Design review of a minibinder for a DUF2303 family protein

Target, a DUF2303 family protein (possibly a single domain of it): MTMEIDDLKGPIGEARELVEAYIKPVLTSISDPTGGVVAPFAMTPSGAHVIPAKAFDDYRPQPVRRIGVAHLTSLDSIIAHALRFKDEDSAIFANDDRKAPSLTVVLDYHRIGADSDPRFGQHRAHFAFPLSDEWTAWTEQDGQQMRMVEFAEFLEDRIIDVLYVIPEEDELSDDLKKFINAGGGEATIATPQRLVELARGLQVHESSAVREVRNLSTGEAQISFTSEHTDANGEPLRIPGLFLIGIPVFRNGPIYRIAARLRYRKTPTGVVFWYDLWRTDRVFDHAFKESCERAEVETELPLFFGKPE

Starting minibinder: SKKEEEKELMEEFQEELKDFFKEYNEEIRNNLSFGSPDYSDIKKKFKKELEEIFEEFEKELEKIEKED

Structure prediction before any mutation:
Amino acid sequence: MTMEIDDLKGPIGEARELVEAYIKPVLTSISDPTGGVVAPFAMTPSGAHVIPAKAFDDYRPQPVRRIGVAHLTSLDSIIAHALRFKDEDSAIFANDDRKAPSLTVVLDYHRIGADSDPRFGQHRAHFAFPLSDEWTAWTEQDGQQMRMVEFAEFLEDRIIDVLYVIPEEDELSDDLKKFINAGGGEATIATPQRLVELARGLQVHESSAVREVRNLSTGEAQISFTSEHTDANGEPLRIPGLFLIGIPVFRNGPIYRIAARLRYRKTPTGVVFWYDLWRTDRVFDHAFKESCERAEVETELPLFFGKPE
Amino acid sequence: SKKEEEKELMEEFQEELKDFFKEYNEEIRNNLSFGSPDYSDIKKKFKKELEEIFEEFEKELEKIEKED
């Protein structure tokens, strides 16, 4: 019927086509200028609307790609997790921040090579190294001047960490031996019981006037107090020059020997004390490097010092 | 006298500490190698013993100070 065809092509048909073109949503897409990426749009009378890829997530039988960060609580677990999900382009990033040392495995790190495709780096595992209570306690007070009673209480609280060293029986590193010899030799290393004796002597003499401080050729010092209203010994206190502690850097990690130089300064009101730990930077670096090497070897992944971003 | 009793107590305390630390450090020396699993357990055990030594000493010192 030609009239039906004419109605479709006449003024009414043209108006209907125009209205339908105007009000119908049109789904379209555009490529970004770099090519290969298609962004869907809905073109409507109210404007162009981007259709986010996330809008489809709930309808998919599986996600488009692996994403997320597994937060592991042990070195063994981050290694095992990495072994389970790694590919040849996965990488480990070791952050040696002394306050928050960590490993991050980026399982979907960029593919190797100039011609390879980049990746999003969104599938990761993270392990924060737990600093030991001992390491935190000793390093927080490192170089901090303390009054006699404060220092005595610190020593008694931490005395379990002090090593009983027998120089003839103990194997000491060459660097540690050099440090000890600069401080007057191995005979000047305080025993834990000697440090307890010091700590208790400092508590007994808290209110006593200091009579004399005498430096000995051994690198030790002697402090004499006046006795007032007590039967406390008037005998000099011996201040050892050195002692050794054995502490782990990381919780449940291996123990490290750390030398401490015992320091003091006479003031008008008494004596202040502190200690200087020797080369805690080197001790930390060794402990961290040992763990990093284990992770690198056992995962067979490249390890970079730093953060992935 | 109190002073003599306190001196004897201090000497006993010092000898007990010496023996404690010799024993503890021998155990620690055997476990200082990298990867030893037992450090925490060993330390916890010995720390409890050390606390008992200090507590006993303080208790005995208090007895002497209160004798008159």

All structures here are models, and the effects on binding are computed estimates that no experiment has tested.

1. The first candidate is N25Y+F34Y+L50F+E58F. Binder N25 lies against target L163 and Y164 and hydrogen-bonds to the Y164 backbone, L50 touches target I160, E58 pairs with target R200, and F34 has no stable partner. The set is predicted to be very harmful, and the starting design remains the reference. No reliable complex emerges. Bulky rings replacing two polar contacts could be responsible, but the changes cannot be separated.

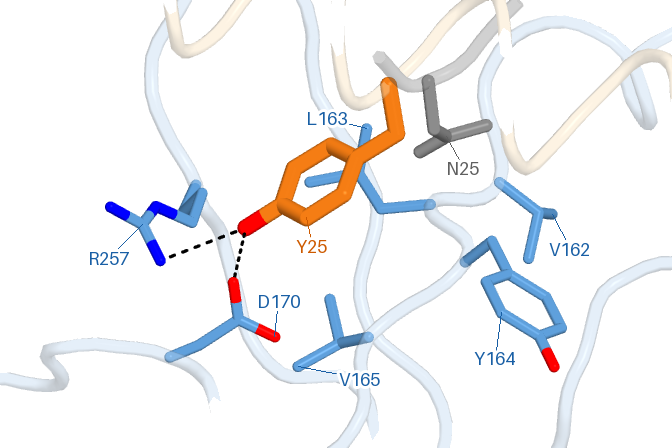
N25Y near target L163 and Y164, with the old side chain in gray, the new one in orange and target residues in blue. Only one of the repeated predictions is pictured each time, with dashes for its possible hydrogen bonds; some don't hold up in repeat predictions, and the text doesn't count them.

2. F21P replaces a ring on the binder's first helix that rests on target I159, I160 and P192. Predicted affinity decreases sharply, and the model cannot place the binder with confidence. Proline probably does double damage, removing a large hydrophobic contact and disrupting the helix's backbone hydrogen bonds.

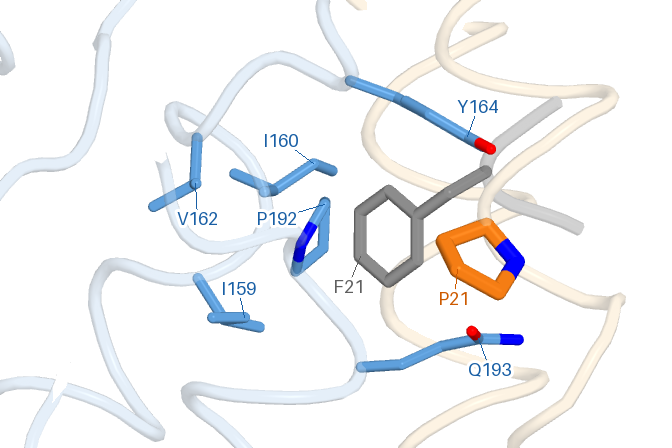
F21P with target I159, I160 and P192.

3. In K3N+F34L+F54V+E58Y, binder K3 and F34 start without lasting contacts, while F54 touches target V196 and E58 forms a salt bridge with target R200. The candidate ranks far lower, and its binding mode is uncertain. Shrinking F54 and removing the E58 charge are plausible causes, as both affect the second helix's hold on the target.

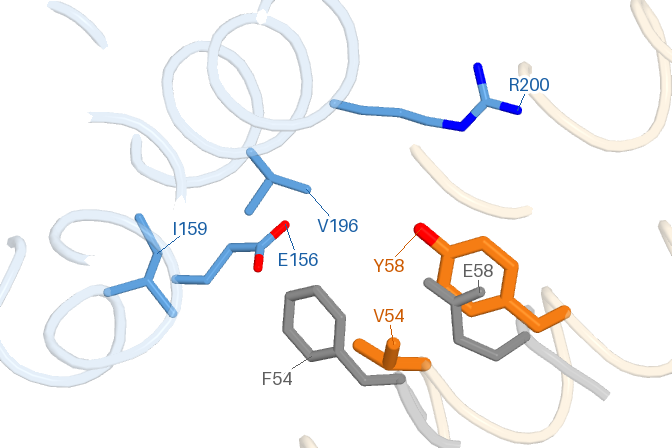
F54V and E58Y near target V196 and R200.

4. K3R+K18I+R29A+F57E changes the noncontacting K3 and three interface residues: binder K18 meets target Q193, R29 pairs with target D170, and F57 lies against target R200. This is predicted to be severely damaging. Without a dependable pose, the loss of the salt bridge and of the ring beside R200 are only possible explanations.

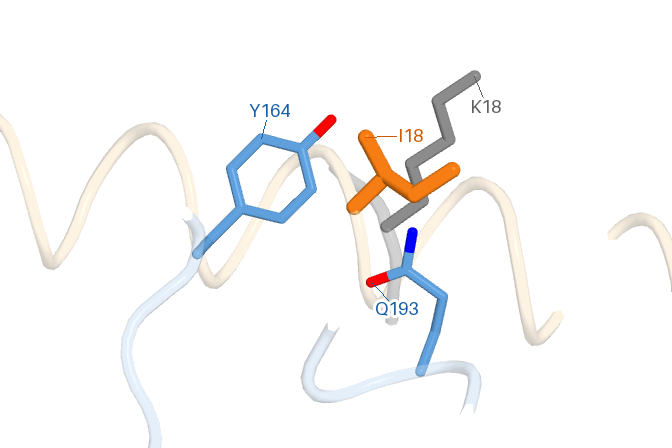
K18I with target Y164 and Q193.

5. Next comes K3Q+F20L+N25T+L32K. Binder F20 touches target I160, N25 holds the target's L163–Y164 loop, L32 touches target I255, and K3 has no regular partner. The candidate ranks lower, so the reference is still the starting design. Its placement is unresolved, though lysine may suit I255 poorly and threonine may not reproduce the asparagine's hydrogen bond.

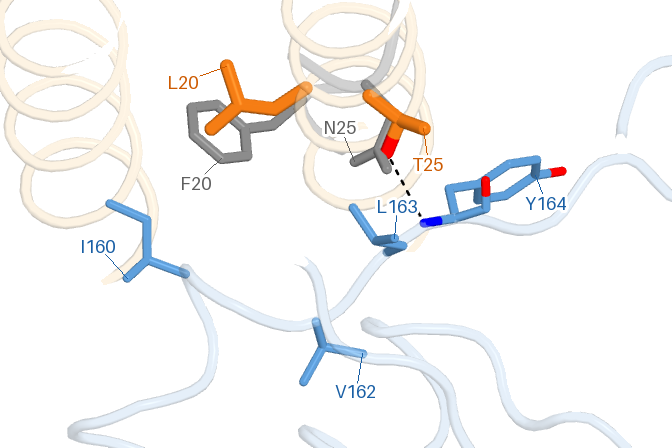
N25T and F20L near target I160, L163 and Y164.

6. Q14L alters a first-helix residue that only grazes target Q193 and E197. Predicted affinity increases, and this candidate becomes the reference. L14 settles against both residues, while binder F54 gains contact with target I159 and binder Y39 loses its hydrogen bond to target E134. Leucine likely helps by covering the hydrocarbon portions of Q193 and E197, showing how polar residues can offer a surface for hydrophobic packing.

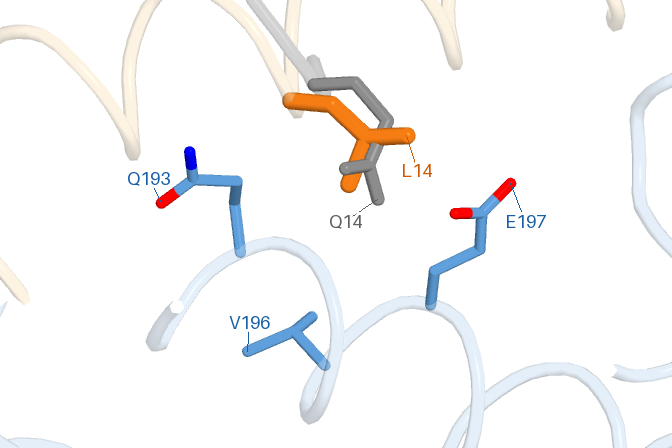
Q14L beside target Q193, V196 and E197.

7. F20Y+N25L+R29K+L50V is built on the Q14L reference. There, binder F20 and L50 touch target I160, N25 bonds to the target Y164 backbone, and R29 has no persistent contact. The combination is predicted to be very harmful, yielding no trustworthy pose. Leucine's side chain cannot make the N25 hydrogen bond, and valine may fall short of I160, but neither effect is isolated.

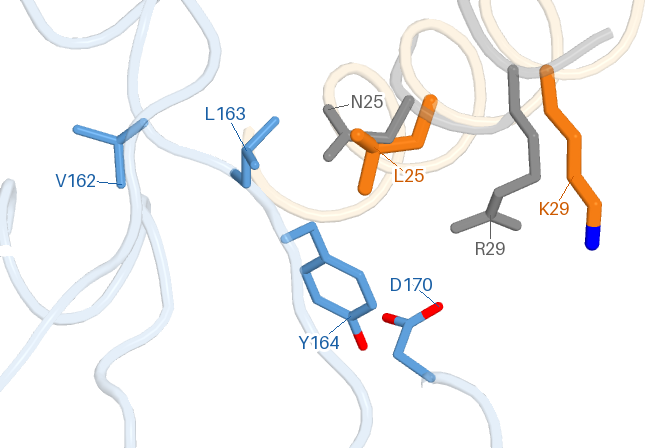
N25L and R29K near target L163, Y164 and D170, with the candidate superimposed on the earlier design's pose.

8. K7R changes a residue near the binder's N-terminus that brushes target A232 and N233. It is predicted to be harmless but brings no gain, so it is not kept. R7 finds no stable partner, and binder K47 gains contact with target I160 as binder F20 loses it. Position 7 seems too peripheral for this swap to matter.

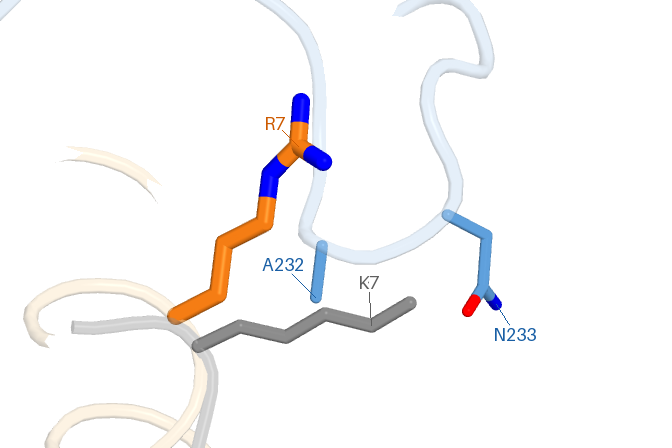
K7R near target A232 and N233.

9. E11K reverses the charge of a binder residue in slight contact with target N233. The candidate ranks about level with the reference, which stands. K11 makes no lasting contact, and binder Y39 loses touch with target P248. The charge here probably contributes little to binding.

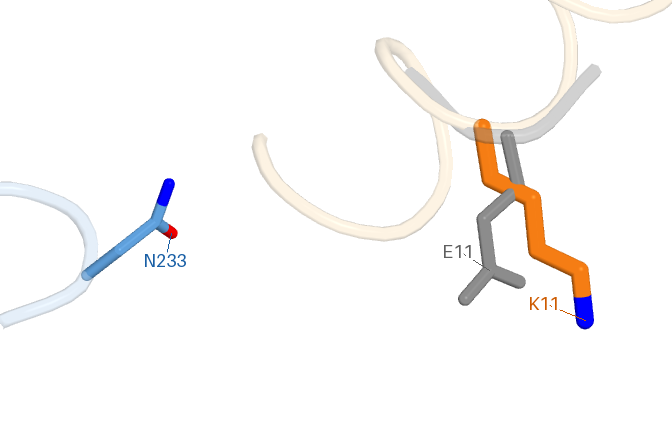
E11K near target N233.

10. E11K returns in E11K+K18E+Y39F+F57Y. Besides the glancing E11 contact, binder K18 touches target Y164 and Q193, Y39 touches target P248 and I255, and F57 touches target R200. The set is predicted to be advantageous, and all four changes join Q14L in the new reference. E18 keeps both neighbors and adds a hydrogen bond to Y164, F39 retains only I255, Y57 stays on R200, and K11 is free. Binder I28 also reaches target L163 and K47 reaches target I160, although R29 approaches the like-charged target R257, and the K43–E134 and F54–I159 packing contacts lapse. The new hydrogen bond may explain the gain, but only E11K has been tried alone, with no clear effect.

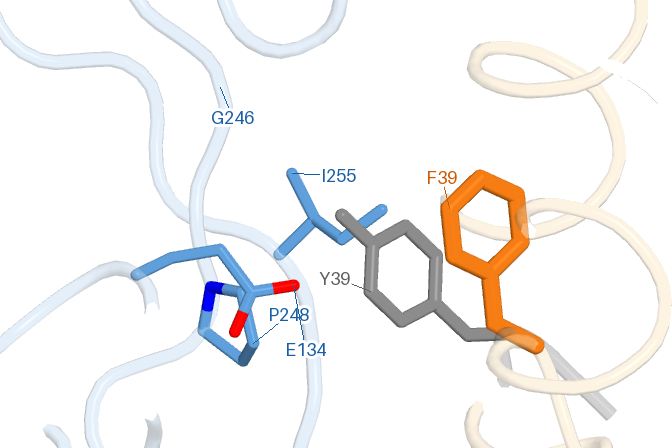
Y39F with target E134, P248 and I255.

11. K7R is tried on this reference, where binder K7 has no consistent target contact. Predicted affinity is essentially unchanged, and K7 stays. The arginine skims target T230, A232 and G234, apparently too lightly to count.

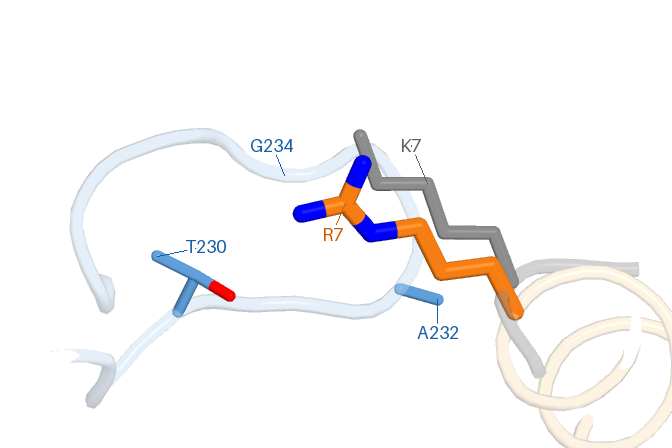
K7R near target T230, A232 and G234.

12. F21H replaces the binder ring now nestled among target I159, I160, Y164 and P192. The candidate ranks far lower. H21 hydrogen-bonds to the I159 backbone and still touches I159 and P192, but loses I160 and Y164, while binder L50 and F54 pick up I159. The new bond apparently cannot compensate for a smaller, more polar ring. As with proline, the site seems to need phenylalanine's hydrophobic bulk.

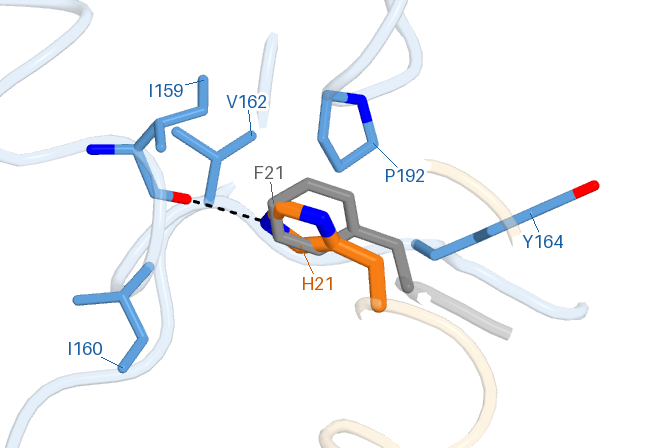
F21H among target I159, I160, Y164 and P192.

13. In N25S+I28D+F46Y+L50F, binder N25 starts bonded to the target Y164 backbone, I28 lies on target L163 and I255, F46 grazes target I160, and L50 rests on it. The set is predicted to be highly damaging. S25 preserves the hydrogen bond and F50 touches both I159 and I160, but D28 hardly reaches its neighbors, and Y46 and binder K47 lose I160. A charge beside two hydrophobic side chains is the likeliest cause, though it is not tested alone.

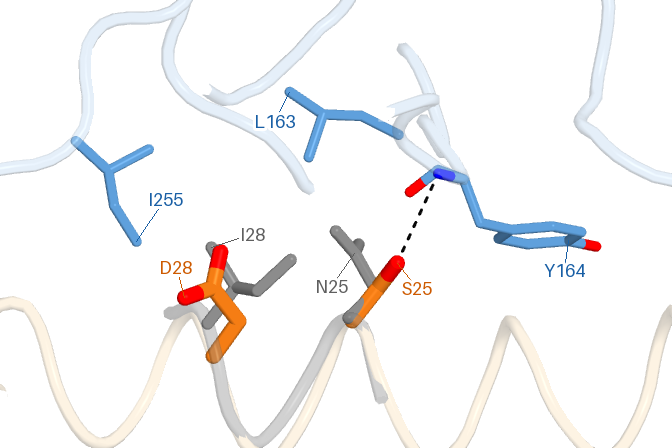
N25S and I28D with target L163, Y164 and I255.

14. K7Q+E18N+L32K+F54L changes the noncontacting binder K7, along with E18 (on target Y164 and Q193), L32 (on target I255) and F54 (on target E156, V196 and R200). Predicted affinity decreases, and the reference stands. N18 hydrogen-bonds to both Y164 and Q193, and Q7 brushes the target around A232, but K32 and L54 no longer hold the target. Binder I28 and K47 lose their contacts with L163 and I160, and R29 moves away from R257. Lost hydrophobic packing probably outweighs the added hydrogen bond.

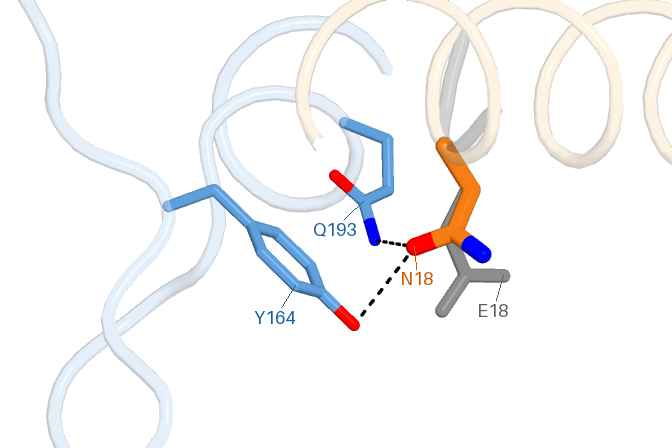
E18N with target Y164 and Q193.

The best design is candidate 10, carrying E11K+Q14L+K18E+Y39F+F57Y. It ranks far higher than the start and has a confidently modeled interface.

Final minibinder: SKKEEEKELMKEFLEELEDFFKEYNEEIRNNLSFGSPDFSDIKKKFKKELEEIFEEYEKELEKIEKED

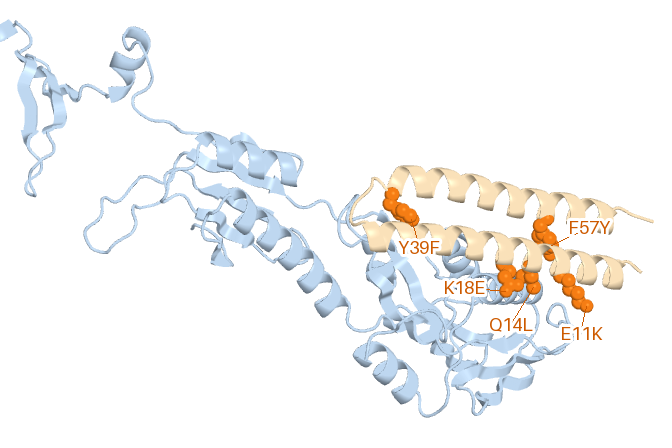
The final complex, with the target in pale blue, the binder in pale orange and side chains that differ from the start as orange spheres.

The predictions favor a binder that covers this target's hydrophobic patches with large nonpolar side chains. The firmest evidence, from single changes, supports phenylalanine at binder position 21, against target I159, I160, Y164 and P192, and leucine at 14, against target Q193 and E197. In the final model, binder Y24 and L50 also cover target I160; F13, L17 and F54 cover target V196; and I28, L32 and F39 cover target I255, with Y57 alongside target R200.

Polar contacts supplement this packing: binder E18 and N25 hydrogen-bond to target Y164 and its backbone, respectively, while salt bridges join binder R29 to target D170, K43 to target E134 and D161, and E58 to target R200. Their individual worth is untested. Binder positions 7 and 11 tolerate the single changes tried but show no predicted gain from them.

The predictions argue against proline or histidine at binder position 21. Less certainly, because these changes come only in groups, they disfavor charges at 28 or 32, smaller side chains at 54, and replacing N25 or E58. An extra hydrogen bond is unlikely to pay if it costs hydrophobic packing.